# Pairing with a strand and covering a helix on a Streptomyces ATP-binding protein

An exposed β-strand edge offers backbone groups that need well-aligned hydrogen-bond partners, while a nonpolar helix face offers surface to bury. This site on a Streptomyces ATP-binding protein presents both, with charged side chains nearby, and an 84-residue minibinder must accommodate them together. All structures and binding outcomes here are computational predictions, and none comes from an assay.

Target sequence: MTISDAASPLSTFGLQTTTARQGTAVLPGIPGVENSIEFRLGPGYAPAQSIRRARGFAIMMLPTLLAGAPNANVVEEVVLTVLTELVDVTARHRASIDLSGRISHDGDHVLITIGEMDQPLPDPEEEPGLFLVRRLTDEIGQYRGDEAGHVTWVSVPVRSKE

Starting binder: MSDKFDYYSLHLIVQSPDGDFYFRFIADFNRLDDDDDFEDLKDRLIDLLLEEVEDFFDDREDYTVEEDKDKDDHSILLVTEEED

Computed backbone of the complex, before any changes:
């Protein structure tokens, strides 16, 4: 059994990743680790409040997460837009007491994970915000979280678009 | 050679008097090459997090802030709402 192909998604070693059936975006404590933030919102947040708090954290930290990246301002707006849609759909379909999120940057991509939902990710026809998410990201998937719900992850490229 | 910590971890925990959390936040980021810039970044992020706490409590002052400011590789801000 090979380790990097089976156990670690894209964040490990900045390598090949697998999709939603891999299920886990765990960042090991490797020297020179990716800049990241993680938040957890306790029970009692309405969806709009969840969005406001998550956006507040992201707005505060994205300049640091993306320091030195080309087109950082554009990527910040994309990340904030994607975060908003994912938090909204997750907060309306919570599987767990808490709402959790993580945003990390490995130099080439920003990875966003939000969970847990009580259902698989809806089709974009049912959730129009997911059309926007799919347009703005180059990969989207889900895996089963610790509370038997679904954790959604997306990958946003950090490339200069000339 | 002792600039051994490759990253810094900043934790914020905001909790009720009973220890149930309202929210928590963790930032992990790489050490900057310039020590003064790195200290400035840490101080600025701590200030921003404390502003988020003030916003959360919306003019209330009935909470305590405990700061475990480690100059090695992490800091913890523990905010506890006071009991009535």
């Amino acid at each position: 059994m090979t380790i990097s192909d089976a156990a670690s998604p894209l964040s490990t070693f900045g390598l090949q990743t697998t999709t939603a059936r891999q299920g886990t975006a765990v960042l090991p404590g490797i020297p020179g680790v990716e800049n990241s933030i993680e938040f957890r919102l306790g029970p009692g947040y309405a969806p709009a409040q969840s969005i406001r708090r998550a956006r507040g954290f992201a707005i505060m930290m994205l300049p640091t997460l993306l320091a030195g990246a080309p087109n950082a301002n554009v990527v910040e707006e994309v990340v904030l837009t994607v975060l908003t849609e994912l938090v909204d759909v997750t907060a309306r379909h919570r599987a767990s007491i808490d709402l959790s999120g993580r945003i990390s940057h490995d130099g080439d991509h920003v990875l966003i994970t939000i969970g847990e939902m009580d259902q698989p990710l809806p089709d974009p026809e049912e959730e129009p915000g997911l059309f926007l998410v799919r347009r703005l990201t180059d990969e989207i998937g889900q895996y089963r979280g610790d509370e038997a719900g679904h954790v959604t992850w997306v990958s946003v490229p950090v490339r200069s678009k000339e | 050679m002792s600039d051994k910590f490759d990253y810094y971890s900043l934790h914020l925990i905001v909790q009720s008097p009973d220890g149930d959390f309202y929210f928590r936040f963790i930032a992990d980021f790489n050490r900057l090459d310039d020590d003064d810039d790195f200290e400035d970044l840490k101080d600025r992020l701590i200030d921003l997090l404390l502003e988020e706490v003030e916003d959360f409590f919306d003019d209330r002052e009935d909470y305590t802030v405990e700061e475990d400011k480690d100059k090695d590789d992490h800091s913890i801000l523990l905010v506890t709402e006071e009991e009535d």

The binder's second strand pairs with the target backbone from Ser36 to Gly42, and its first helix meets target Arg53, Met60 and Met61. Each variant is compared with the baseline, the best design so far.

## D6N

Binder loop residue Asp6 only grazes target Pro31. Predicted binding after D6N deteriorates sharply. Asn6 has no lasting contact and the binder docks differently, an effect that so faint an original contact does not explain.

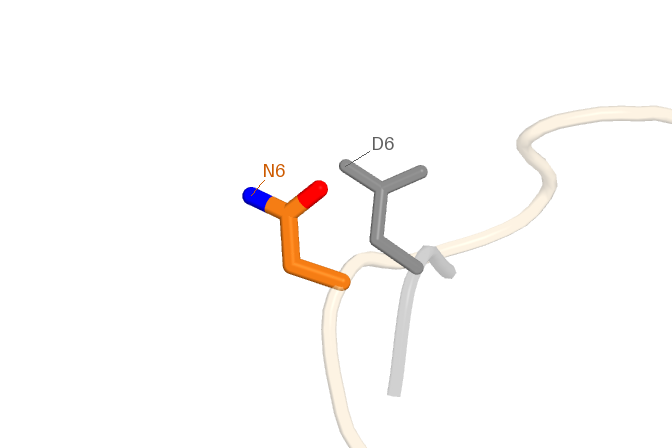
D6N, with the old side chain gray and the new orange; target residues, blue when shown, are too distant to appear. Here and below, any dashes link polar atoms that lie close in one sampled model; the description keeps to bonds found in a majority of the models.

## F56W

Phe56, in the binder's first helix, rests against target Arg53. Against the baseline, F56W is predicted to leave a much poorer binder. Trp56 touches target Arg53 and Phe57, but in a different binding orientation, suggesting that the larger ring does not fit the original arrangement.

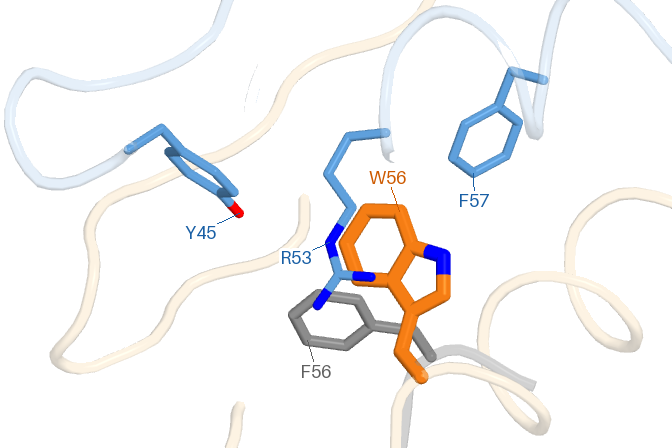
F56W beside target Tyr45, Arg53 and Phe57.

## S9I

Ser9, in the binder's first strand, has no consistent target contact. Relative to the baseline, S9I makes predicted binding far poorer. Ile9 also lacks a partner, yet the binder sits differently. The contacts offer no explanation.

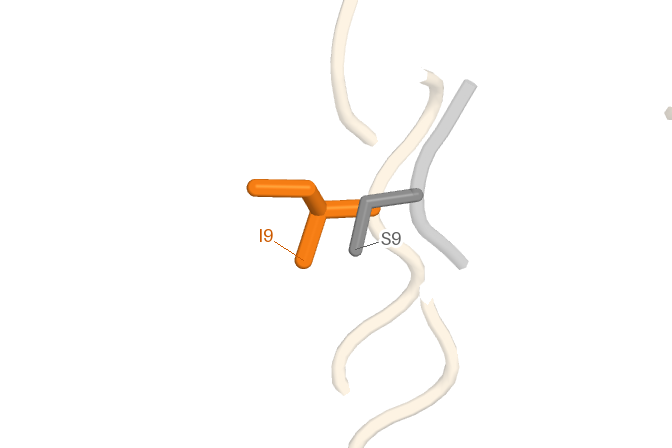
S9I, with no target residue close enough to draw.

## F25R

Phe25, in the binder's second strand, nestles among target Ile37, Phe57, Met60 and Met61. The F25R variant is a far weaker predicted binder than the baseline. It cannot be placed reliably, so its contacts are unknown. Burying a charge among nonpolar side chains is probably too costly.

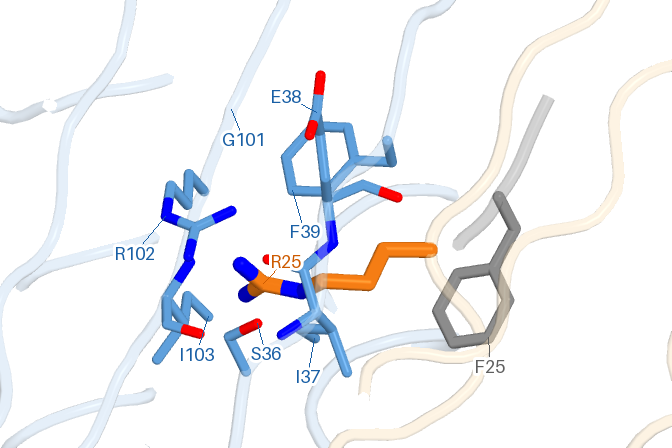
F25R overlaid on the earlier pose, near target Ser36, Ile37, Glu38 and Phe39.

## A27L

Ala27, on the same face of that binder strand, touches target Met61. Computed binding after A27L deteriorates. The binder takes another orientation, with Leu27 merely brushing target Asn35 and Thr64. The space beside Met61 may be too small for leucine.

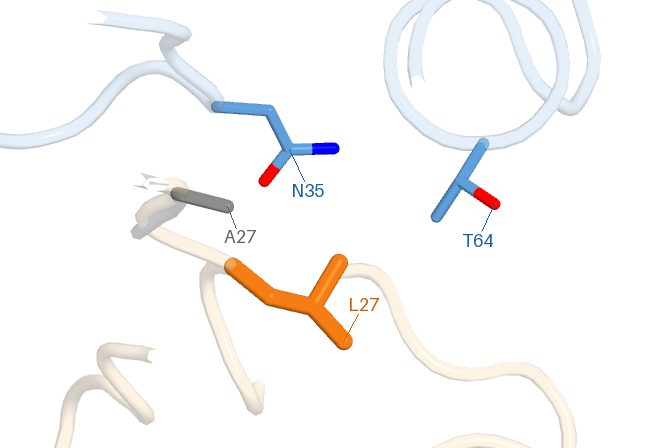
A27L with target Asn35 and Thr64.

## N30Y

Further along the strand, binder Asn30 contacts target Gly32 and hydrogen-bonds to target Asn35 and the Val33 backbone. N30Y is predicted to leave a much poorer binder than the baseline. Tyr30 only skims target Glu34, the pose shifts, and binder Leu49 loses target Met60. The bulky ring probably cannot reproduce the compact amide's hydrogen bonding.

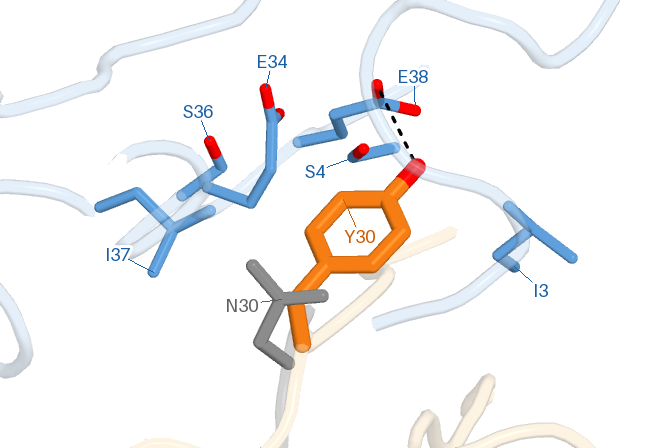
N30Y near target Glu34, Ser36, Ile37 and Glu38.

## D28T

Asp28, in the binder's second strand, pairs backbone to backbone with target Ser36. Relative to the baseline, D28T makes a better predicted binder, and it is carried forward. Thr28 keeps that hydrogen bond as the pose adjusts. Its contacts do not explain the gain, though β-branched threonine favors strands and may steady this one.

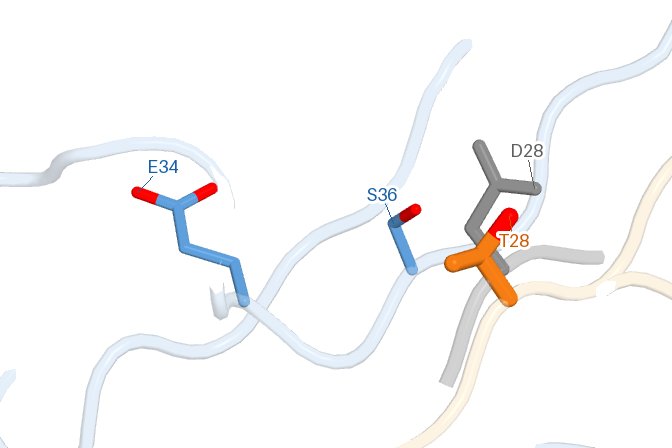
D28T beside target Glu34 and Ser36.

## V65K

Val65, in the binder's third strand, makes no lasting target contact. Set against the new baseline, the V65K variant is predicted to bind far more weakly. No dependable docking arrangement emerges. Lysine might disturb the binder's own fold, but the contacts cannot establish that.

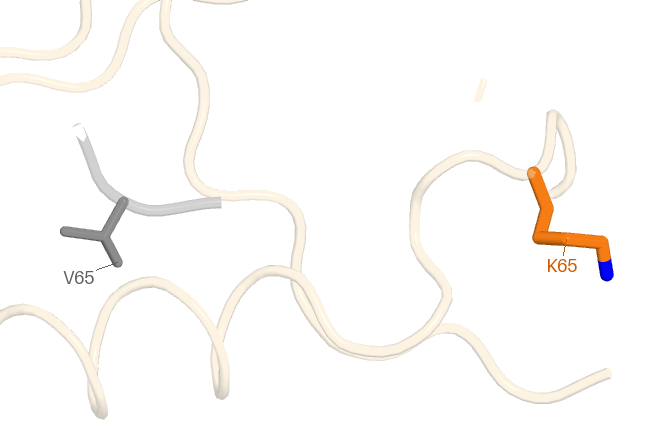
V65K overlaid on the earlier pose, with no target residue nearby.

## I26T

Binder Ile26, in the pairing strand, touches target Leu10 and shares a backbone hydrogen bond with target Glu38. Predicted binding after I26T remains comparable, and the baseline keeps isoleucine. Thr26 instead pairs with target Ser36 in a different pose, so another strand alignment may compensate for the lost contacts.

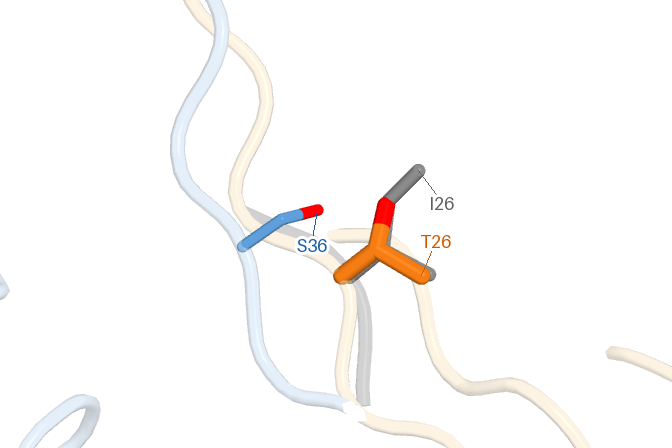
I26T with target Ser36.

## A27L with D28T present

Binder Ala27 still lies against target Met61. Against this baseline, A27L is predicted to leave a much poorer binder. Leu27 again only grazes target Asn35 and Thr64 in an altered orientation, reinforcing the inference that room here is limited.

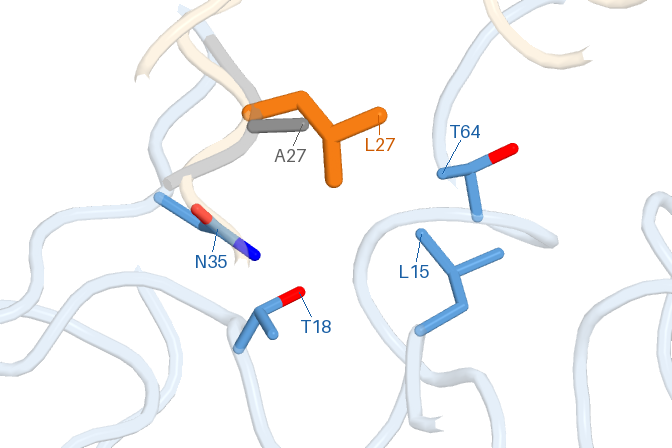
A27L near target Leu15, Thr18, Asn35 and Thr64.

## F21W

Binder loop residue Phe21 lies against target Arg40, Gly42 and Asp98. Relative to the baseline, F21W makes modelled binding poorer. Trp21 keeps those neighbors and adds target Leu41, but the binder shifts. Accommodating the larger ring may cost more than the added contact returns.

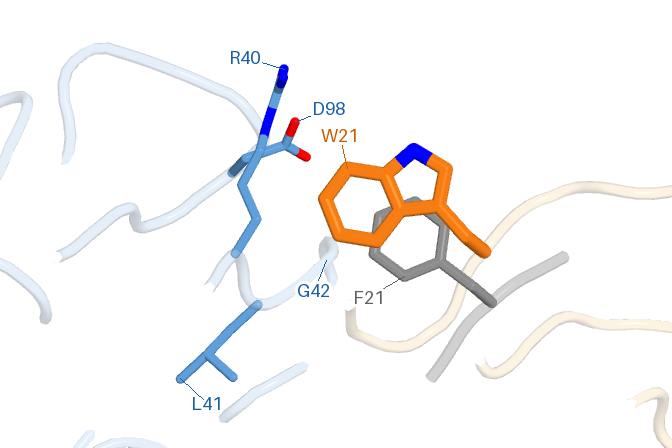
F21W among target Arg40, Leu41, Gly42 and Asp98.

## R24E

Arg24, in the binder's second strand, pairs through its backbone with target Arg40. The R24E variant is a stronger predicted binder than the baseline, and the substitution is kept alongside D28T.

Glu24 preserves the backbone bond while packing against Arg40 and forming a salt bridge with it. Replacing neighboring like charges with opposite ones is the likely benefit. As the pose shifts, binder Phe21 gains target Leu41 and binder Phe29 gains target Asn35 and Leu65, although binder Ala27 loses target Met61.

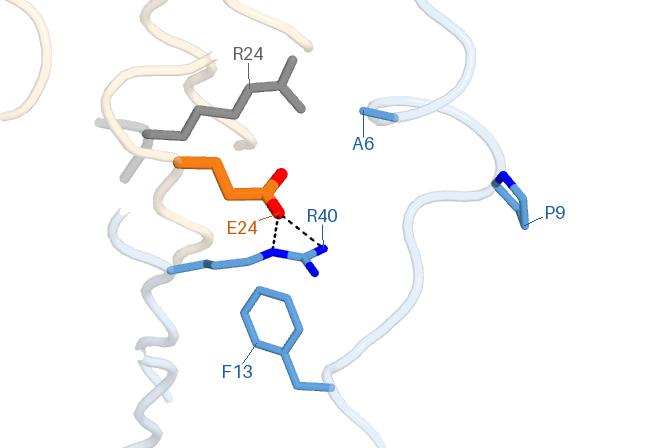
R24E with target Ala6, Pro9, Phe13 and Arg40.

## L45I

Leu45, in the binder's first helix, contacts target Met61. Computed binding after L45I deteriorates. Ile45 still reaches Met61, but the binder moves. Its Ala27 regains Met61 and its Glu52 adds a backbone hydrogen bond to target Arg53, while its Tyr22, Phe25 and Phe29 lose target Tyr45, Met60 and Asn35, respectively. Branching nearer the backbone may unsettle the helix's packing.

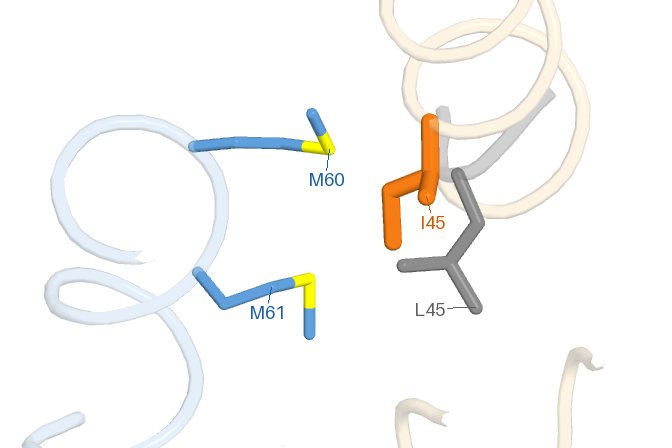
L45I beside target Met60 and Met61.

## I26T with D28T and R24E present

Binder Ile26 now makes only its backbone bond with target Glu38. Against this baseline, I26T is predicted to leave a far poorer binder. Thr26 retains the bond, but the binder docks differently. Local contacts do not explain why a previously neutral substitution now hurts; its effect seems to depend on the surrounding sequence.

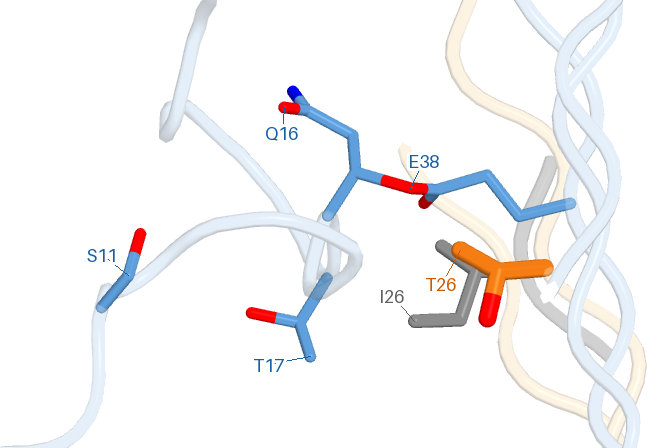
I26T near target Ser11, Gln16, Thr17 and Glu38.

## F25L

Binder Phe25 still contacts target Ile37, Phe57, Met60 and Met61. Relative to the baseline, F25L makes an equivalent predicted binder, and phenylalanine stays. Leu25 packs against target Phe39 and Phe57. Taken with F25R, this suggests that nonpolar character matters more here than an aromatic ring.

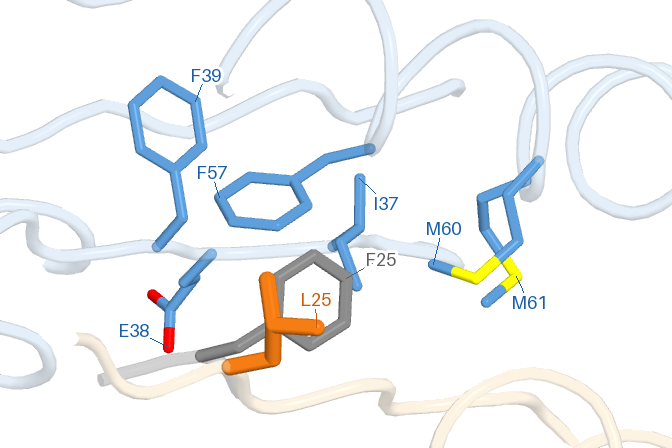
F25L among target Ile37, Phe39, Phe57, Met60 and Met61.

## T80F

Thr80, in the binder's fourth strand, has no regular target partner. The T80F variant is expected to bind more weakly than the baseline. Phe80 finds no partner either, but the pose shifts. Binder Phe23, Phe29 and Leu49 gain target Arg53, Ile37 and Phe57, respectively, while binder Tyr22, Phe25 and Phe29 lose target Tyr45, Met60 and Met61. The effect is presumably indirect.

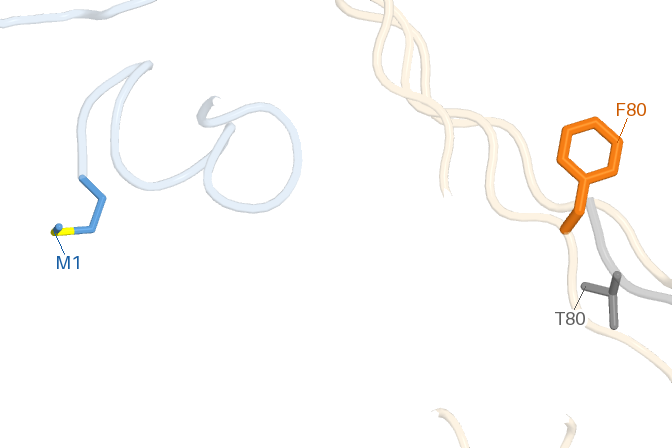
T80F with target Met1.

## H11E

His11, in the binder's first strand, lightly touches target Leu10. Predicted binding after H11E deteriorates. Glu11 has no persistent contact, and binder Glu52 loses target Met60 as the binder shifts. These small losses may contribute, but the cause is uncertain.

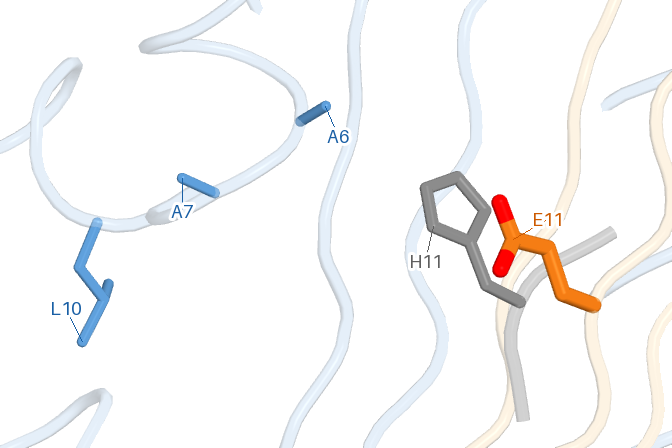
H11E near target Ala6, Ala7 and Leu10.

## The resulting design

The best design carries D28T and R24E. It is predicted to bind far better than the starting binder, with a confidently modelled interface.

Final binder: MSDKFDYYSLHLIVQSPDGDFYFEFIATFNRLDDDDDFEDLKDRLIDLLLEEVEDFFDDREDYTVEEDKDKDDHSILLVTEEED

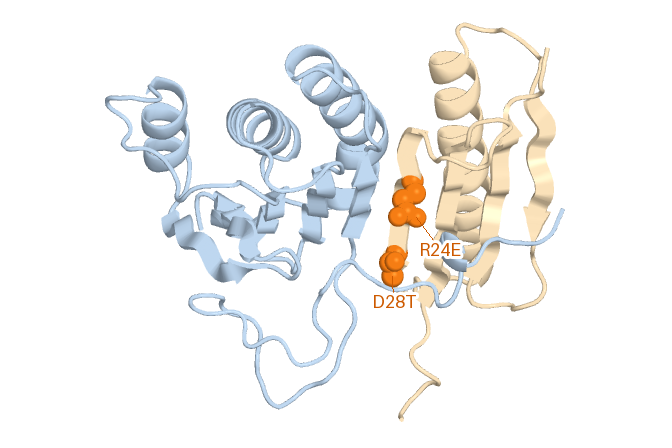
The final complex, with the target pale blue, the binder pale orange and the substituted side chains Glu24 and Thr28 as orange spheres.

## What this target wants

The predictions favor a binder strand whose Tyr22, Glu24, Ile26 and Thr28 pair with the backbone of target Gly42, Arg40, Glu38 and Ser36. Binder position 24 benefits from a negative charge opposite target Arg40, and position 28 from threonine. Isoleucine is the safer choice at 26, and Asn30 supplies hydrogen bonds to target Val33 and Asn35.

On the strand's other face, binder Phe23, Phe25 and Phe29 join helical Leu45, Leu48 and Leu49 to cover the nonpolar patch around target Phe57, Met60 and Met61. The models accept phenylalanine or leucine at binder position 25 and prefer the small alanine at 27. At the rim, binder Glu52 and Asp55 form salt bridges with target Arg53, though no variant tests them.

The predictions disfavor arginine at binder position 25, isoleucine at 45 and added bulk at 21, 27, 30 or 56. They also caution against treating positions with little target contact as free to change, since the substitutions at 6, 9, 11, 65 and 80 all weaken computed binding.